User: Here are a nanobody and its target, a core-binding (CB) domain-containing protein from an unclassified Sphingomonas. How does the starting design sit?

Target: MQANAKGVAAGAGGRFELAFAAQFKGGASQPASALPPPDIRDMTPREMADYGFRLFGEGAIDIHTLHRFRRELIATAGTPAADIKMDFAAQARDRLAHLDEVFEPKSSTSYRSLRRLLDFARS

Nanobody, numbered sequentially: QVQLQESGGGLVQAGGSLRLSCKASGIIFRLYDMTWYRQAPGKERELVALIFKNGSGHTVDSVKGRFTISRDNVQNTVYLEMNNLKPEDTAVYYCNAFDTSAALSYWGQGTQVTVSS

Computed backbone of the complex, before any changes:
Amino acid sequence: MQANAKGVAAGAGGRFELAFAAQFKGGASQPASALPPPDIRDMTPREMADYGFRLFGEGAIDIHTLHRFRRELIATAGTPAADIKMDFAAQARDRLAHLDEVFEPKSSTSYRSLRRLLDFARS
Amino acid sequence: QVQLQESGGGLVQAGGSLRLSCKASGIIFRLYDMTWYRQAPGKERELVALIFKNGSGHTVDSVKGRFTISRDNVQNTVYLEMNNLKPEDTAVYYCNAFDTSAALSYWGQGTQVTVSS
Repeated sequence: MQANAKGVAAGAGGRFELAFAAQFKGGASQPASALPPPDIRDMTPREMADYGFRLFGEGAIDIHTLHRFRRELIATAGTPAADIKMDFAAQARDRLAHLDEVFEPKSSTSYRSLRRLLDFARS
Repeated sequence: QVQLQESGGGLVQAGGSLRLSCKASGIIFRLYDMTWYRQAPGKERELVALIFKNGSGHTVDSVKGRFTISRDNVQNTVYLEMNNLKPEDTAVYYCNAFDTSAALSYWGQGTQVTVSS
């Protein structure tokens, strides 16, 4: 298991609005709607890594946030857990709560990458 | 057996340069994303640089412009060229090989980099 592979330095917000615009899937035609983006509240580690790779290639997230999308797959590699649905938003909120307890600056890459990850959870 | 062997670490004065290598055996290297992490004493391991299997390399902001990641798929080796080194770059550097489709992850044992002021 990776030993505390926390990210560093934050990127800017990226193209989050495009990701949300892709959240909606209409019928056969899509003039005003697009396929809904994945929801990190119900994804496997493998799906998270694939989604993060796509978002990174689109410029929507930086390398630190990409690492957050991939870390669980790195940790569960070679096990069935890599393909079990999880709530990554709940996990990110728990980690943010810990960072608040230890007074981690909100400007830190650890904090900002977790906050950015939460932008991909539907409310 | 899969092995990742880091090398190229050492002691260097601030402003100096080092090139780290990580040679892989026991994997089909060109199918893996390769990553460098570092860990300073008393700190958590942190991401430094990533190169995808397609050759696209990326570095974290704190080392952007100073470090360059590259790979040689013939030699099964990933490199980290480190220029303009600073004392805060002092750490053990680890390489990781990661195949997202097969969910496989492997780690090297690390190489020490020490930058004196």

Reply: It lies against a largely helical surface. Its Asp33 forms a salt bridge with target Arg70, Phe52 meets target Phe53, Phe56 and Leu66, and its CDR3 loop covers target Leu73 and Ile74. All structures and binding effects here are a model's estimates, not measurements. Each design is compared with the template, the best so far.

User: Binder Thr100 touches target Leu73 and hydrogen-bonds through its backbone to Arg46; binder Ser105 touches Ile74. With Thr100Ser and Ser105Asp, does the binder become less sticky?

Reply: Yes, it is predicted to be less sticky, and no reliable pose emerges. Losing a methyl group or placing charge beside hydrophobic Ile74 could be responsible.

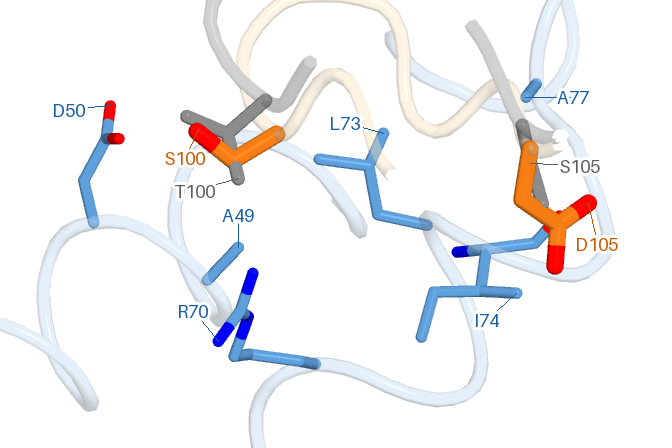
Thr100Ser and Ser105Asp overlaid on the earlier pose near Leu73 and Ile74, with old side chains gray, new ones orange and target residues blue. Here and below, any dashes link polar atoms that lie close in one sampled model; some don't hold up in repeat predictions, and the text doesn't count them.

User: Where does Thr100Ile with Leu104Ala stand? Leu104 only grazes target Ala77.

Reply: Far ahead in predicted binding, so it becomes the template. Ile100 keeps threonine's contacts and adds target Ala49, Ala104 still grazes Ala77, and binder Leu50 now meets Arg70. Isoleucine plausibly suits this nonpolar patch, though either replacement could contribute.

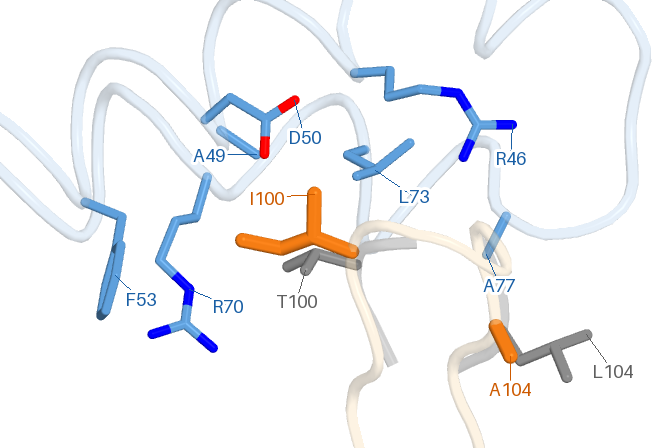
Thr100Ile and Leu104Ala near target Ala49, Leu73 and Ala77.

User: Ser101's backbone hydrogen-bonds to target Arg46. Evaluate Ser101Gly.

Reply: Predicted affinity decreases. Gly101 hardly reaches Arg46, although Ile100 gains target Asp50. Glycine may leave the loop too flexible to hold the bond.

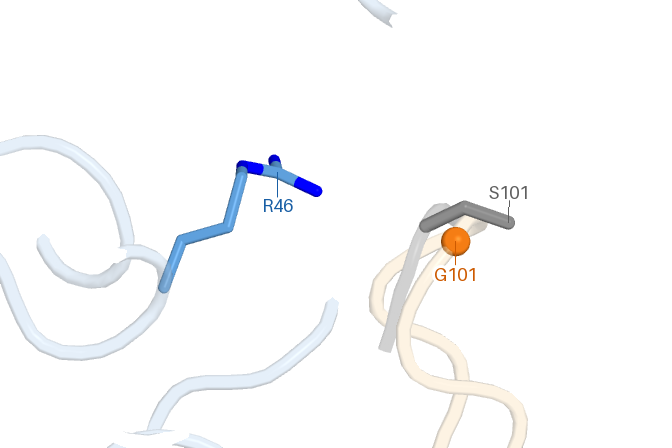
Ser101Gly beside target Arg46.

User: Imagine the template with Leu31Asp and Ser105Ala. Leu31 has no lasting target contact, while Ser105 touches Ile74. How would affinity compare?

Reply: It is predicted to be higher, and both replacements carry forward. Asp31 also lacks a steady partner, and Ala105 stays against Ile74. Shedding a hydroxyl there may help, but the two effects are not separated.

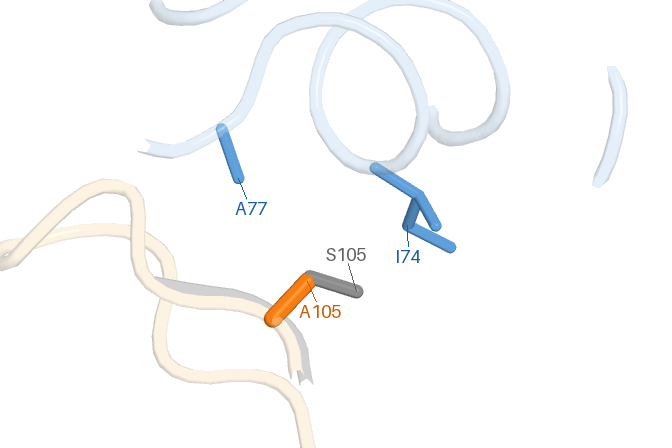
Ser105Ala near target Ile74 and Ala77.

User: Asp33 pairs with target Arg70. Does Asp33Glu make the binder less sticky?

Reply: Yes, according to the prediction. The salt bridge survives, but the binder moves, separating its Leu50 from Arg70 and its Phe52 from Leu66. The longer acid probably imposes a less favorable spacing.

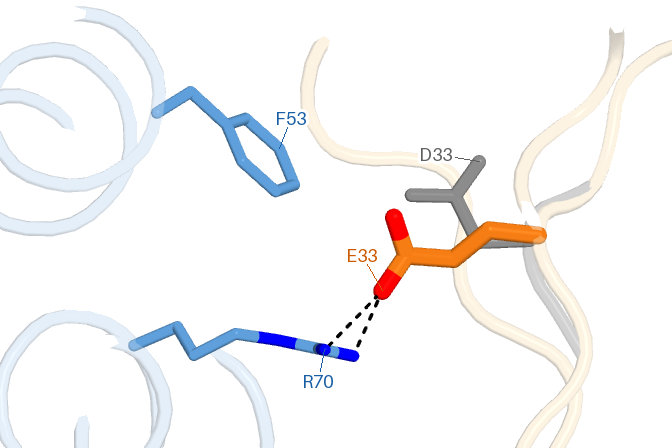
Asp33Glu near target Phe53 and Arg70, with the old binder overlaid on the new pose.

User: Ala103 shares a backbone hydrogen bond with target Gly78, and Ala105 touches Ile74. Where does Ala103Trp with Ala105Thr stand?

Reply: Far behind in predicted binding, with no dependable placement. Both add bulk where the loop runs close to the target, so crowding is plausible.

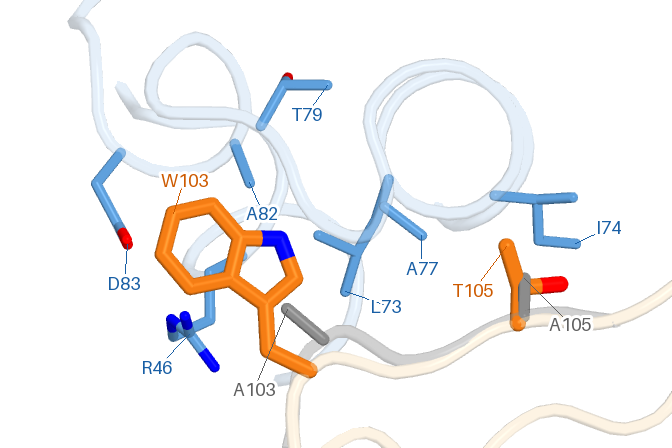
Ala103Trp and Ala105Thr overlaid on the earlier pose near target Ile74 and Ala77.

User: Evaluate Ser101Arg with Ala104Leu. The old residues bond to target Arg46 and brush Ala77, respectively.

Reply: Computed affinity decreases. Both contacts persist, but the pose changes. Positive charge near Arg46 or the restored leucine's bulk might be unfavorable.

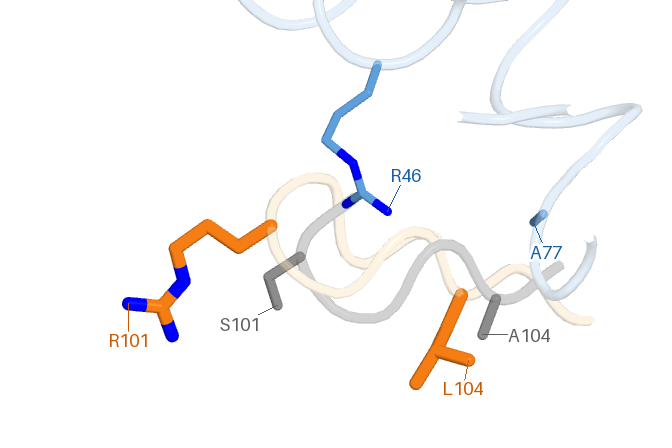
Ser101Arg and Ala104Leu near target Arg46 and Ala77.

User: Imagine only Ser101Phe, at that same backbone link to Arg46. How would affinity compare?

Reply: It is expected to be lower. The bond remains and Ile100 gains target Asp50, but binder Trp107 loses Ile74. The ring finds no steady partner and may disturb the loop's seating.

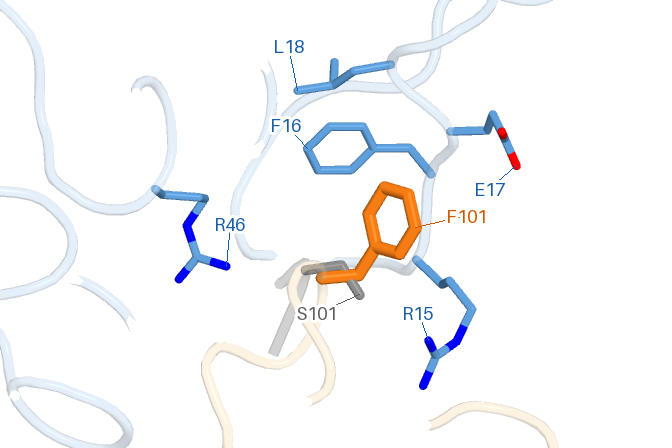
Ser101Phe with target Arg15, Phe16 and Arg46, the old binder overlaid on the new pose.

User: Asp33 bridges to target Arg70, and Phe98 lies against Arg70, Leu73 and Ile74. Do Asp33Leu and Phe98Pro reduce stickiness?

Reply: Yes, predicted binding falls sharply, and the pose is uncertain. Leucine cannot form the salt bridge, while proline removes a broad contact surface and may distort the backbone. Either could suffice.

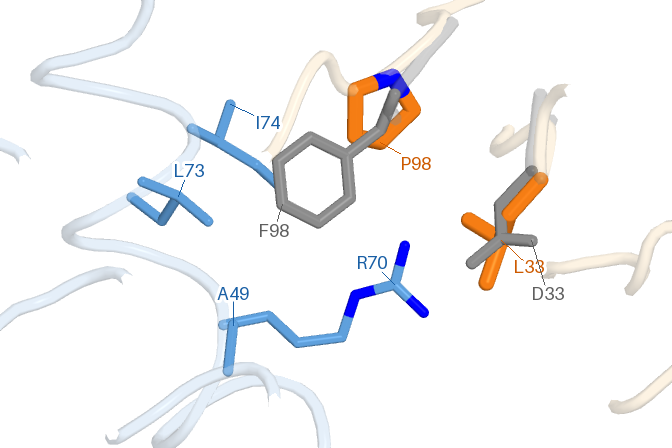
Asp33Leu and Phe98Pro overlaid on the earlier pose near target Arg70, Leu73 and Ile74.

User: Where does Leu50Tyr with Ile100Leu stand? Leu50 touches target Arg70; Ile100 meets Ala49 and Leu73 and bonds to Arg46.

Reply: Far behind in the prediction, without a trustworthy pose. Tyrosine may crowd Arg70, or leucine's different branching may fit poorly.

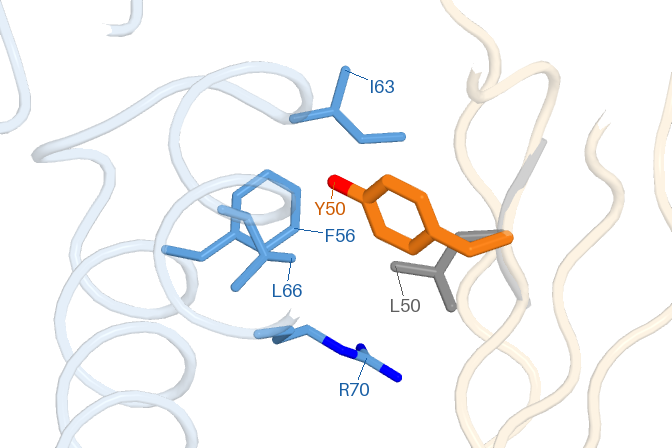
Leu50Tyr overlaid on the earlier pose near target Leu66 and Arg70.

User: Evaluate Ser101Pro, again where the backbone bonds to target Arg46.

Reply: Predicted affinity increases, making this the template. The bond is retained, with no new contacts. Proline may hold the loop in its binding shape, which glycine, arginine and phenylalanine would not enforce.

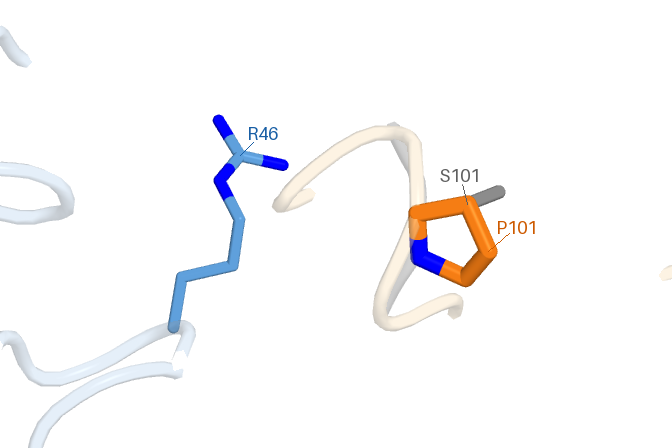
Ser101Pro beside target Arg46.

User: His58 rests against target Phe56. How would affinity compare with His58Tyr alone?

Reply: It is modelled as roughly unchanged, so His58 stays. Tyrosine also meets Phe56, suggesting that either ring serves.

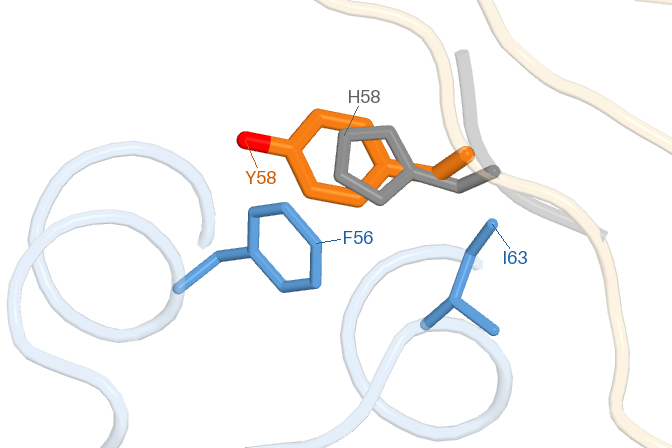
His58Tyr near target Phe56 and Ile63.

User: In this template, Phe52 touches target Phe53 and Phe56, and Ala105 touches Ile74. Is the binder less sticky with Phe52Tyr and Ala105Trp?

Reply: Yes, much less in the prediction, which gives no convincing pose. Tryptophan may not fit beside Ile74, and tyrosine brings a hydroxyl into a hydrophobic patch.

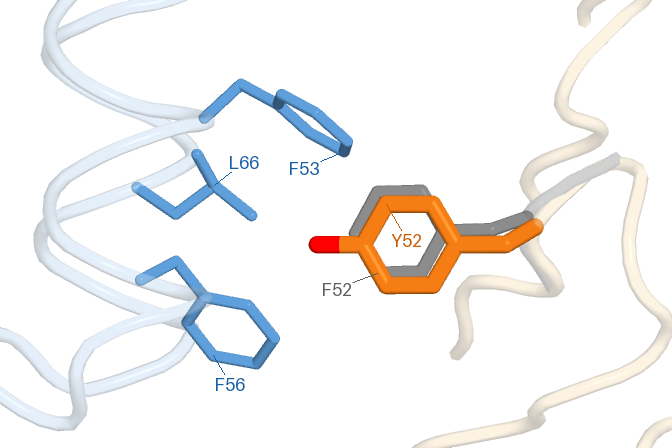
Phe52Tyr overlaid on the earlier pose near target Phe53, Phe56 and Leu66.

User: Phe98 covers target Arg70, Leu73 and Ile74. Where does Phe98Ser stand?

Reply: Behind the template in predicted binding. Serine hydrogen-bonds to Arg70 but gives up the packing, apparently a poor trade.

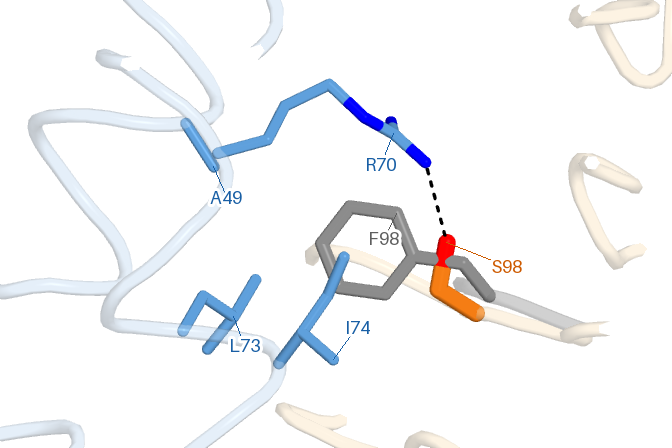
Phe98Ser near target Arg70, Leu73 and Ile74.

User: Evaluate Ala104Leu with Ala105Ser. These alanines skim target Ala77 and touch Ile74, respectively.

Reply: Predicted affinity decreases greatly. Leu104 still skims Ala77, while Ser105 makes only slight contact with Ile74 and Ala77. Restoring both starting residues suggests that at least one alanine matters, perhaps by letting the loop sit close.

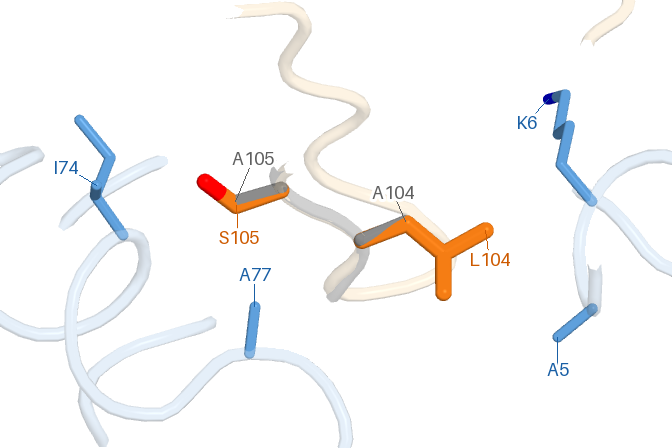
Ala104Leu and Ala105Ser near target Ile74 and Ala77, with the old binder overlaid on the new pose.

User: Imagine Phe98Leu, replacing the ring that covers target Arg70, Leu73 and Ile74. How would affinity compare?

Reply: It is predicted to be higher, so this becomes the template. Leucine keeps those partners, though the binder shifts and Ile100 loses its bond to Arg46. The contacts do not explain the gain; leucine may simply fit better while preserving the packing that serine loses.

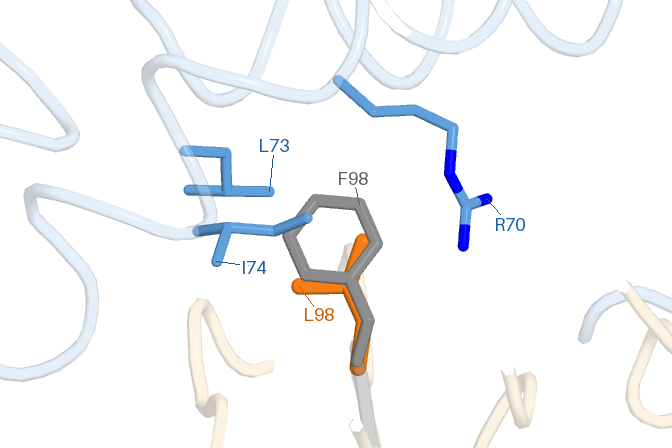
Phe98Leu near target Arg70, Leu73 and Ile74, with the old binder overlaid on the new pose.

User: Asp31 has no steady partner, and Phe52 now meets target Phe53, Phe56 and Leu66. Do Asp31Asn and Phe52Leu reduce stickiness?

Reply: Yes, as modelled. Asn31 remains unengaged, and Leu52 keeps only Phe53. In the altered pose, Asp33 loses its salt bridge to Arg70, which hydrogen-bonds to binder Thr35 instead. Leucine is probably too small to span the patch, though Asn31 may contribute.

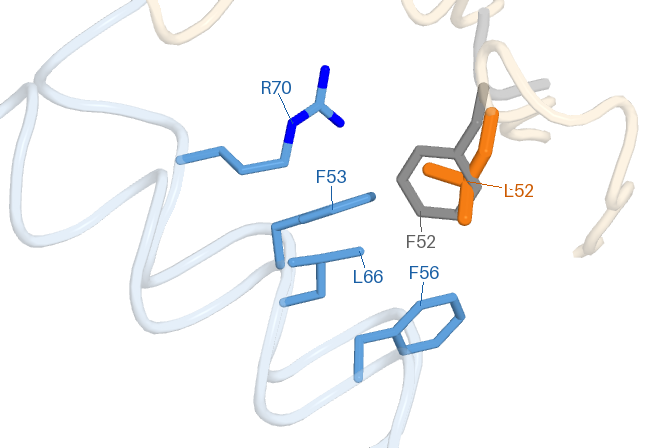
Phe52Leu near target Phe53, Phe56, Leu66 and Arg70.

User: Where does Phe52Tyr with Asn54Pro stand? Phe52 spans that same patch, while Asn54 has no lasting target contact.

Reply: Behind in predicted binding. Tyr52 keeps Phe53 and Phe56 but loses Leu66, and Pro54 finds no partner. The binder repositions: its Asp33 gains a salt bridge to target Arg15 and its Leu47 meets His67, but its Leu98 leaves Arg70. The hydroxyl or a stiffened CDR2 could be responsible.

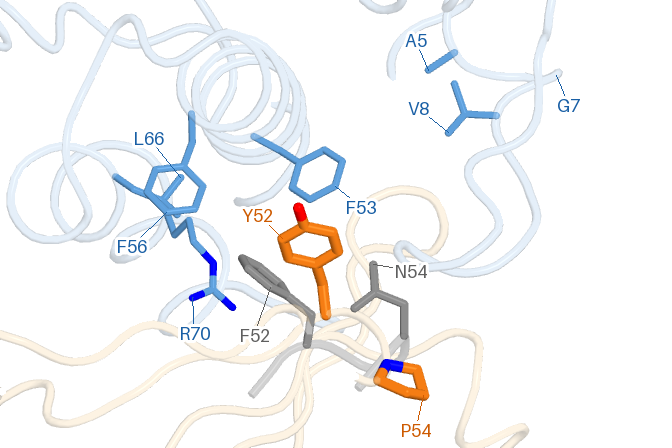
Phe52Tyr and Asn54Pro near target Phe53, Phe56 and Leu66.

User: Which design is best overall, and what does this target want?

Reply: The best carries Leu31Asp, Phe98Leu, Thr100Ile, Ser101Pro, Leu104Ala and Ser105Ala. It has a confidently modelled interface and is predicted to bind far better than the start.

Final sequence: QVQLQESGGGLVQAGGSLRLSCKASGIIFRDYDMTWYRQAPGKERELVALIFKNGSGHTVDSVKGRFTISRDNVQNTVYLEMNNLKPEDTAVYYCNALDIPAAAAYWGQGTQVTVSS

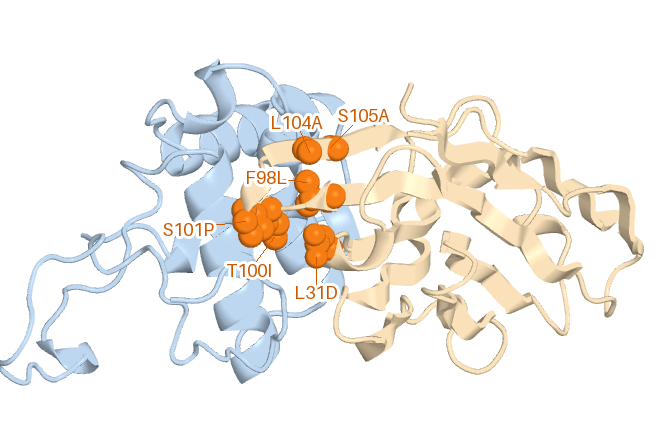
The final complex, with the target pale blue, the binder pale orange and changed side chains as orange spheres.

The predictions favor a short acid, Asp33, opposite target Arg70, and Phe52 across target Phe53, Phe56 and Leu66, with a ring at binder position 58. In CDR3, they favor aliphatic Leu98 and Ile100 against the surface around target Leu73, rigid Pro101 at the backbone bond to Arg46, and small alanines at 103 to 105 along target Ile74, Ala77 and Gly78. The framework's Tyr37, Leu47, Val60 and Trp107, never varied, meet target His67, Ile63, His64 and Ile74, respectively.

They argue against a longer acid at binder position 33, serine at 98, and glycine or phenylalanine at 101. More tentatively, since the evidence comes from paired replacements, they disfavor changing Phe52 or adding bulk or polarity at 103 to 105.